# Editing an antibody Fv against MltG

The target was the endolytic transglycosylase MltG from a Spirochaetales bacterium.

Target sequence: MELTLSDVVIIASMIQRETNNPEQMPLIAQVIYNRLKDGMPLGIDATTRYGLKAWDRPLTTEDFNADYPYDTRRRRGLPPSGIGAPTLEALTAAFNPVYHDYFYYLHDKSGALHMGRTYDEHKENIANFLN

Starting Fv, numbered sequentially along each chain: VH: QVQLVQSGAEVKKPGSSVKVSCKASGGSFKEYVISWVRQAPGQGLEWMGRISFDSGRTNYAQKFQGRVTITADESTSTAYMELSSLRSEDTAVYYCASFSVRLRYTSSLFDIWGQGTMVTVSS VL: DIQMTQSPSSLSASVGDRVTITCRASQGIDYGLAWYQQKPGKAPKLLIYDANRLQTGVPSRFSGSGSGTDFTFTISSLQPEDIATYYCQQDEHETYTFGGGTKVEIK

Predicted starting complex, target first:
Amino acid sequence: MELTLSDVVIIASMIQRETNNPEQMPLIAQVIYNRLKDGMPLGIDATTRYGLKAWDRPLTTEDFNADYPYDTRRRRGLPPSGIGAPTLEALTAAFNPVYHDYFYYLHDKSGALHMGRTYDEHKENIANFLN
Amino acid sequence: QVQLVQSGAEVKKPGSSVKVSCKASGGSFKEYVISWVRQAPGQGLEWMGRISFDSGRTNYAQKFQGRVTITADESTSTAYMELSSLRSEDTAVYYCASFSVRLRYTSSLFDIWGQGTMVTVSS
Amino acid sequence: DIQMTQSPSSLSASVGDRVTITCRASQGIDYGLAWYQQKPGKAPKLLIYDANRLQTGVPSRFSGSGSGTDFTFTISSLQPEDIATYYCQQDEHETYTFGGGTKVEIK
């Protein structure tokens, strides 16, 4: 996978929106890379919210249809631009991910990261940590 | 524009294996996910499995788990599907298909199918 | 694996008619659904991806709608060249299950 500097900045901006915990950033970076390599949608709601400037309201079907380029739940690949200003930690993580084969993650109420290799493992994490 | 060219028709006996090839022409599989789909005569399409070219990661349909092996050779831009323990109900046309990966917003997503390979399993 | 129930299995309609085909997934797949057209002796052709996005070069009379578990494919004005079998396919959760297909004929 060949990435430009601009692509890495886009990835860092997404990492920043997914967590503010620097220890989690390299792990989330690797999930993003794993999904890109497998052609999976990135599934990051923050990109859609950025494209619509809709940070504080529920998204509607019309919002998703109007904001297809930034809708990473439906399209594959990177959004067309960064979605915010990343910290140095997020940029560093985008350049230096931590190897793993996880494709799914969630944060529990304490902010702890729980990862899964498959959707079934992700469903188990949902049942175990989001109830 | 990438084209997928598959190996020729095969006639096999029950209990044997078949290995079908799918070669990219006019490009390579480097940024593609390759799937294998079969269609028995007069029947619908049946997804068998996929391989991610970059990672080598495979996923198989539950029905074929344990009997199908999908591999790829980057140096020859060729994907392979091997189906073992053949039965008469495995008689079908086998397609390879590529689901293009869009790395960047401006990239187009294209659907590319091979011409199909007829595999006949008869006693 | 996710099961896809497609209906009807076949239909006949006149040129100019509106044609509607449905697919139902056994569990939620969000927008992860594609529609294909297949003519006899040919490989399938992608028409619709992400439930409602038209593939480049596909006529605008083709459309898709729905999300979650219930999806609809529509041909707004059936043309003679639209005689084919149509398939839905889910592309969520790392498997790619096809529906059973719908054969469309001109009466």

All structures and outcomes below were computed, and none was confirmed by experiment.

## CDR-H3 and the light-chain loops

Candidate 1 was VH Y105Q/L109Y, and predicted binding moved upward. VH Tyr105 had rested against target Pro69 and Arg75 and shared a backbone hydrogen bond with target Leu78. Glutamine only grazed the target, and VH Tyr109 made no lasting contact. The gain may have come from elsewhere, as VL Asp30 and Tyr31 formed new hydrogen bonds to target Thr61 and Phe64. This candidate became the parent for further edits.

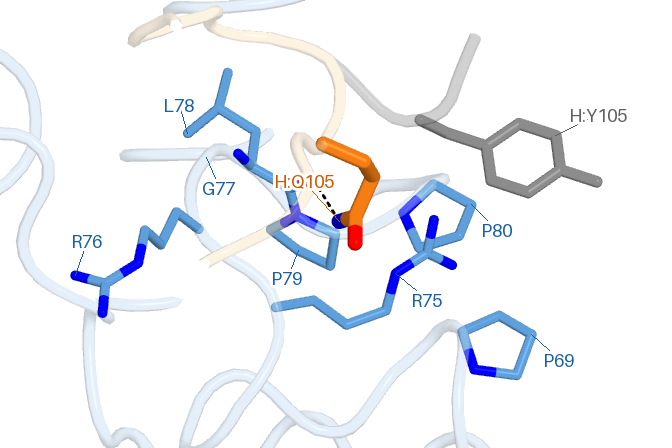
VH Y105Q, old binder overlaid on the new pose, with the old side chain gray, the new orange, and target residues including Pro69 and Arg75 blue. Dashes in these pictures mark polar contacts in a single prediction; the text goes by what most predictions agree on, which may be fewer bonds.

There was reason to expect weaker binding from candidate 2, VH V101I/L103I with VL Y31F. In the parent, VH Val101 touched target Gly39, VH Leu103 nestled among target Met1, Leu3 and Leu36, and VL Tyr31 hydrogen-bonded to target Phe64 and Asp71. Losing the tyrosine hydroxyl may have mattered, but the complex could not be modelled reliably. The parent stayed.

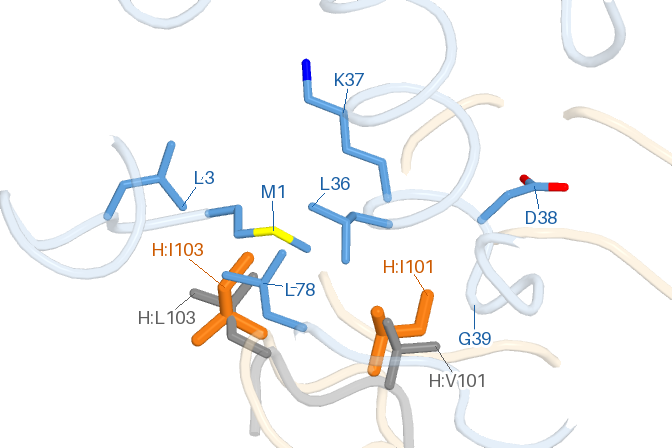
VH V101I/L103I beside target Met1, Leu3, Leu36 and Gly39.

Next came candidate 3, VL D30N/D50Y. It hurt predicted binding badly and was dropped. VL Asp30 had formed a salt bridge with target Arg73, and VL Asp50 a hydrogen bond with target Tyr68. Removing negative charge beside an arginine-rich loop was a plausible cause, though no dependable structure emerged.

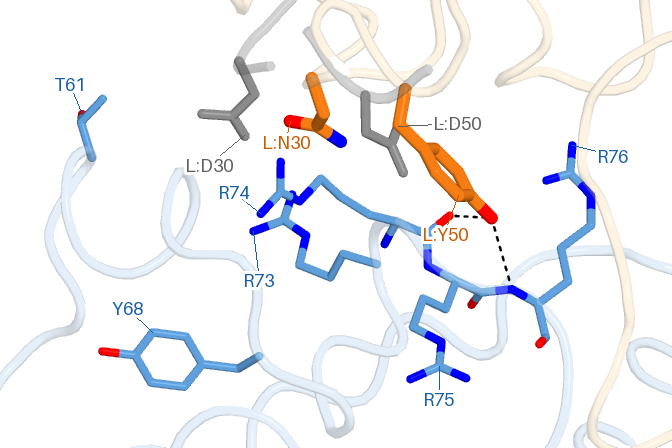
VL D30N/D50Y with target Thr61, Tyr68 and Arg73.

For candidate 4, VL G32L/D91Y, predicted binding moved sharply downward. VL Gly32 had lain just against target Arg74, while VL Asp91 formed salt bridges with target Arg74 and Arg76. The edited Fv could not be placed with confidence, leaving crowding and charge loss both possible. The parent was kept.

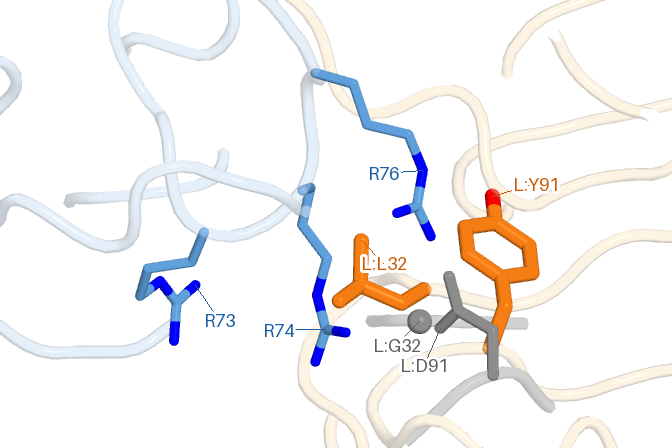
VL G32L/D91Y overlaid on the earlier pose, with target Arg73, Arg74 and Arg76.

## Around target Asp38 and Arg76

Candidate 5, VH S52N/D111Y with VL D91Y, was expected to bind more strongly and became the parent. VH Asn52 kept serine's hydrogen bond to target Asp38 and also reached the backbone of target Lys37. VL Tyr91 traded salt bridges for packing against target Arg76, while VH Tyr111 had no stable contact. The Fv shifted, pairing VL Asp50 with target Arg76 and VL Gln27 with target Lys123. No single edit could be credited, but tolerance of VL Tyr91 here cast suspicion on VL Leu32 in candidate 4.

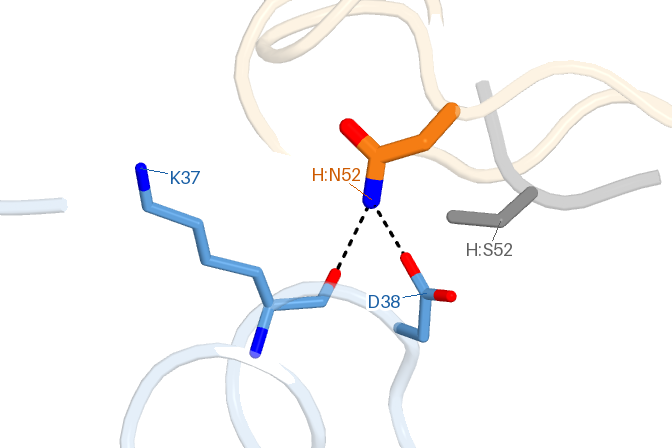
VH S52N beside target Lys37 and Asp38.

Candidate 6 combined VH L103I with VL D50G. It hurt predicted binding and was set aside. VH Ile103 kept the backbone bond to target Leu78 but touched target Met1 in place of Leu36. Glycine removed VL Asp50's salt bridge to target Arg76, and VL Glu92 lost its own. Either the altered packing or the lost charge pairing could have been responsible.

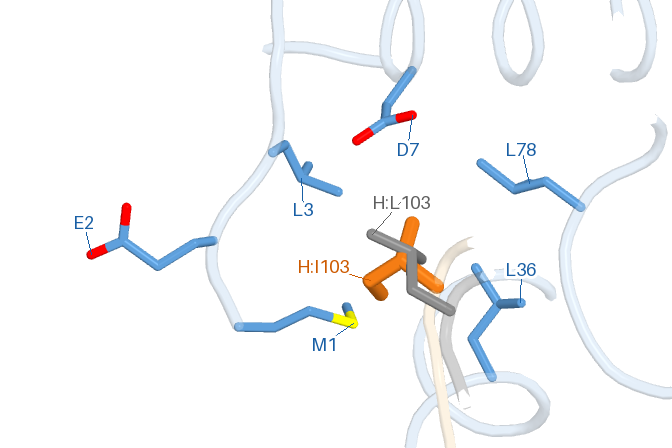
VH L103I among target Met1, Leu3, Leu36 and Leu78.

With candidate 7, VL R53M/Y91S, the direction of predicted binding was downward. VL Met53 removed a positive charge near target Arg75 and settled against target Tyr68, while VL Ser91 replaced ring packing on target Arg76 with a hydrogen bond. These new contacts apparently did not offset the losses, which included VL His93's bond to target Tyr104. Neither edit was kept.

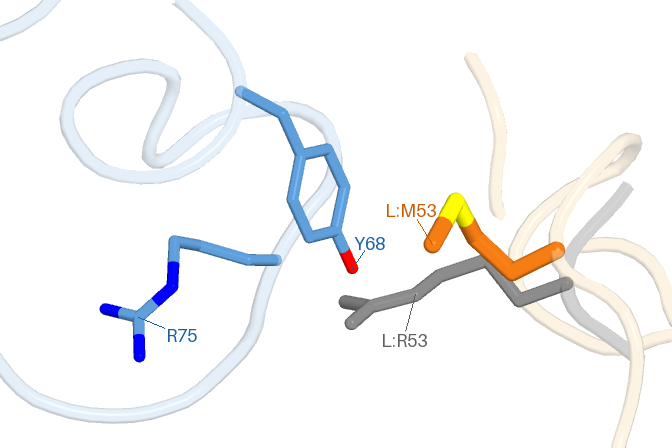
VL R53M with target Tyr68 and Arg75.

## Along CDR-H3

There was reason to expect stronger binding from candidate 8, VH S100K/Q105Y, which became the parent. VH Lys100 had no persistent target contact, and the restored VH Tyr105 lay against target Arg75 without glutamine's hydrogen bond. Nearby, VH Leu103, Arg104 and Thr106 gained contacts with target Asp7, Arg75 and Gly39, respectively, suggesting a better-seated loop. Since swaps in both directions at VH position 105 had accompanied gains, neither residue was clearly preferable.

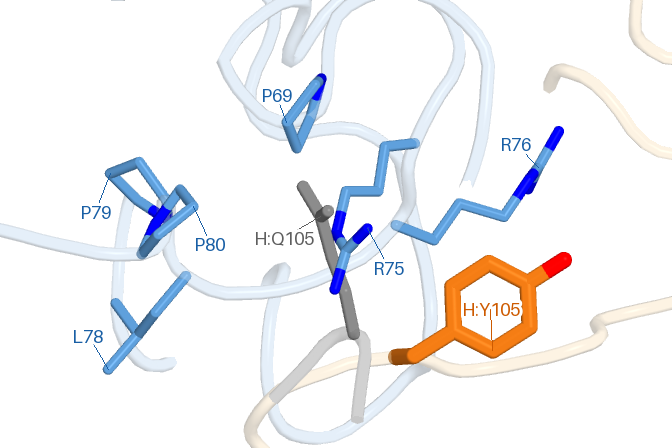
VH Q105Y near target Pro69, Arg75 and Leu78.

Candidate 9 brought VH V101I/T106V with VL R53S. It weakened predicted binding and was discarded. VH Ile101 spread across target Lys37 to Gly39, but VH Val106 lost threonine's contact with target Gly39 and its backbone bond to target Arg76. VL Ser53 gave up a salt bridge to target Asp67. The losses seemed to outweigh the extra packing.

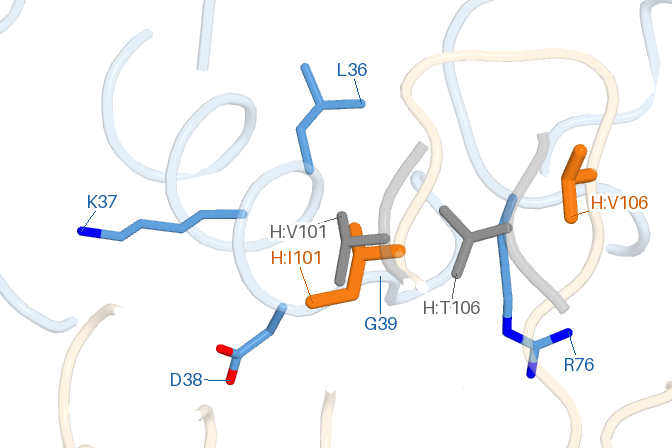
VH V101I/T106V with target Lys37, Asp38, Gly39 and Arg76.

For candidate 10, VH L103T with VL D50Q, predicted binding showed no clear movement, so the parent stayed. The smaller VH Thr103 let go of target Met1, Asp7 and Leu36, yet held target Leu3 and the backbone bond to Leu78. VL Gln50 added packing and hydrogen bonding at target Arg74, which may have compensated.

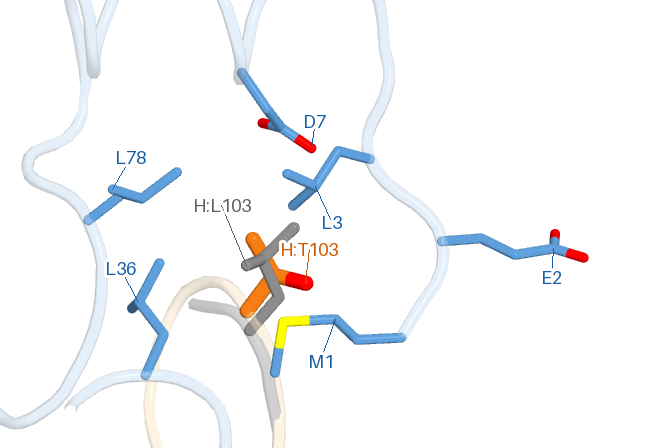
VH L103T among target Met1, Leu3, Asp7, Leu36 and Leu78.

Candidate 11, VH Y105F/S108T with VL H93V, was expected to bind far more weakly and was dropped. VH Phe105 moved from target Arg75 to Tyr68, and VH Thr108 hydrogen-bonded to target Arg76 instead of Gly39. VL Val93 lost histidine's bond to target Tyr104 and its packing against Tyr119, while VL Gln27 released target Tyr119 and Lys123. Loosening that edge of the interface probably contributed.

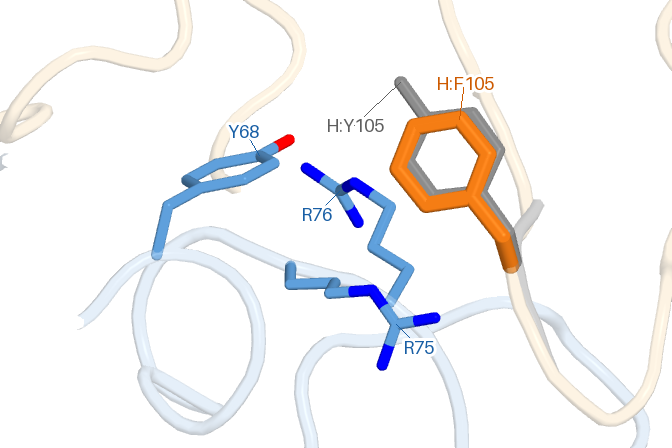
VH Y105F with target Tyr68, Arg75 and Arg76.

## CDR-L2 and target Arg74

Next was candidate 12, VH D54H with VL D30G/N52F. It greatly hurt predicted binding and was rejected. VH Asp54 and VL Asp30 had made little or no target contact. VL Asn52, however, had hydrogen-bonded to target Arg74, which phenylalanine merely brushed. VL Asp50's backbone bond to that arginine also vanished, suggesting that it needed polar partners.

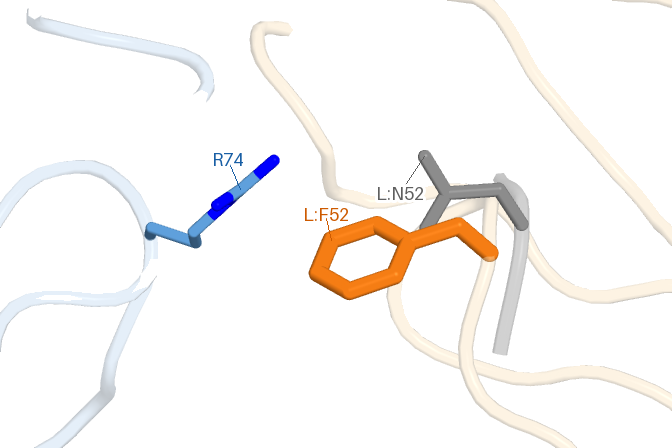
VL N52F beside target Arg74.

Candidate 13, VL R53Y/Y91K, sent predicted binding downward, and the parent stood. VL Tyr53 could not keep arginine's salt bridge to target Asp67. VL Lys91 still lay against target Arg76 but brought a like charge beside it. Both changes looked electrostatically unfavorable, though their effects were not separated.

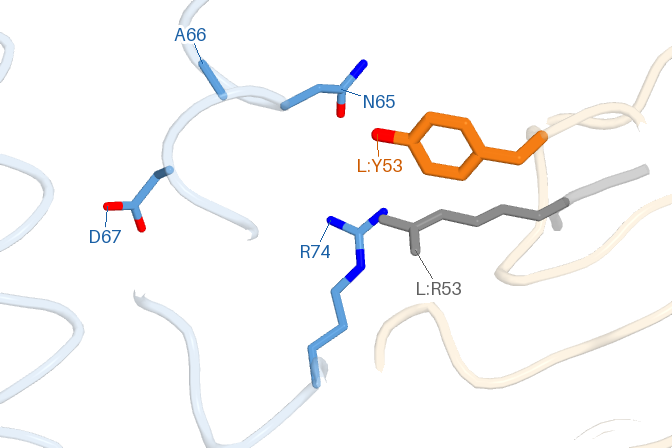
VL R53Y near target Asp67 and Arg74.

## CDR-H3 and target Asp7

There was reason to expect much weaker binding from candidate 14, VH F99L/R104E, which was not kept. VH position 99 only skimmed the target with either residue. VH Arg104 had formed a salt bridge with target Asp7 and a backbone bond with target Arg75. Glutamate lost both, and neighboring VH Leu103 and Thr106 lost packing, consistent with repulsion between the acids unsettling the loop.

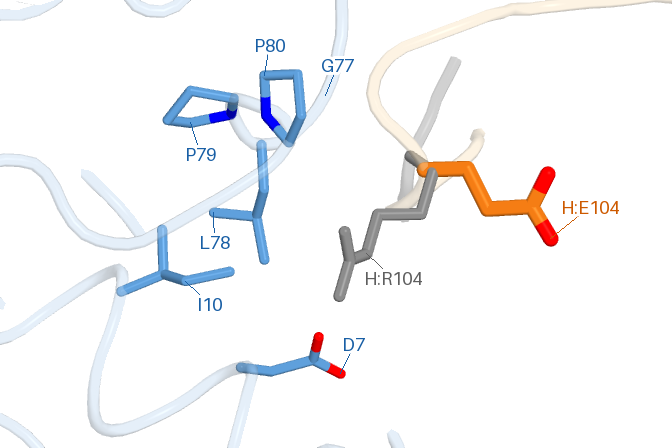
VH R104E with target Asp7, Ile10 and Leu78.

Candidate 15 carried VH R57K/R104N. It hurt predicted binding, leaving the parent in place. VH Lys57 preserved the salt bridge to target Asp38 and the packing against target Phe103. VH Asn104 kept the backbone bond to target Arg75 but lost the salt bridge to Asp7, the likelier cause. The milder drop than with glutamate fitted a preference for positive charge here, although the accompanying edits differed.

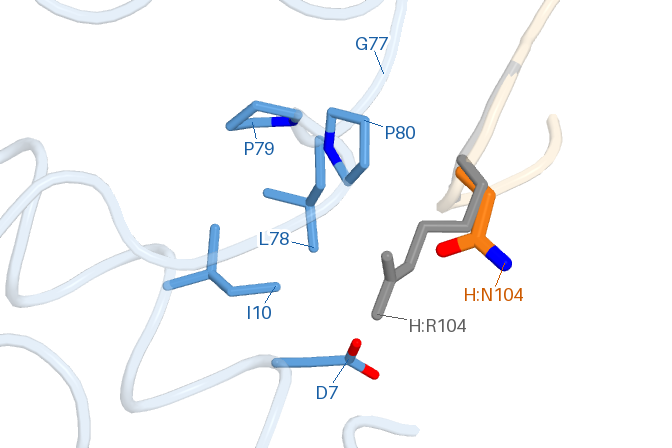
VH R104N with target Asp7, Ile10 and Leu78.

## The whole interface

Candidate 8 was the best overall, with predicted binding far better than the start and a moderately confident modelled interface. It carried VH S52N/S100K/L109Y/D111Y and VL D91Y, with VH Tyr105 restored.

Final Fv: VH: QVQLVQSGAEVKKPGSSVKVSCKASGGSFKEYVISWVRQAPGQGLEWMGRINFDSGRTNYAQKFQGRVTITADESTSTAYMELSSLRSEDTAVYYCASFKVRLRYTSSYFYIWGQGTMVTVSS VL: DIQMTQSPSSLSASVGDRVTITCRASQGIDYGLAWYQQKPGKAPKLLIYDANRLQTGVPSRFSGSGSGTDFTFTISSLQPEDIATYYCQQYEHETYTFGGGTKVEIK

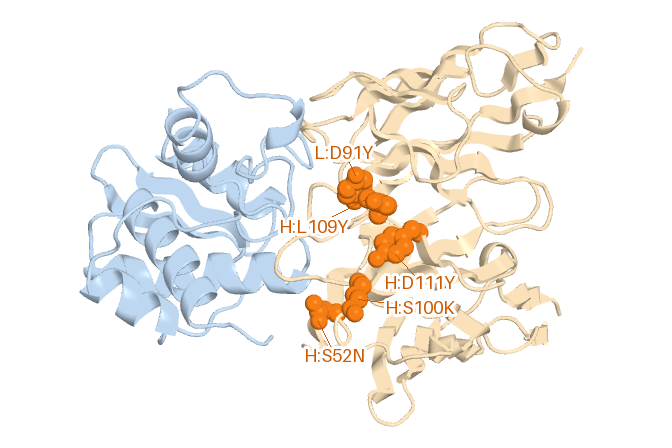
The final complex, with the target pale blue, the binder pale orange and side chains that differ from the start as orange spheres.

In the heavy chain, the predictions favored positive charge facing the target's acids: VH Arg104 at target Asp7, and VH Arg50 and Arg57 at target Asp38, supported by hydrogen bonds from VH Asn52. VH Leu103 suited the hydrophobic patch around target Leu3, Leu36 and Leu78, although threonine was tolerated in one combination. VH Thr106 and Ser108 held the loop against target Gly39 and Arg76.

In the light chain, they favored polar or acidic partners for target Arg74 and Arg76 at VL positions 50, 52 and 92, with tyrosines packing from VL positions 31 and 91. VL Arg53 paired with target Asp67, while polar VL Gln27, His93 and Glu94 covered the edge around target Tyr104 and Tyr119.

The changes to avoid, all inferred from combined edits, were loss or reversal of charge at VH Arg104, replacement of VL Arg53, bulky hydrophobic or aromatic residues at VL positions 32, 50 and 52, lysine at VL position 91, and valine in place of VL His93.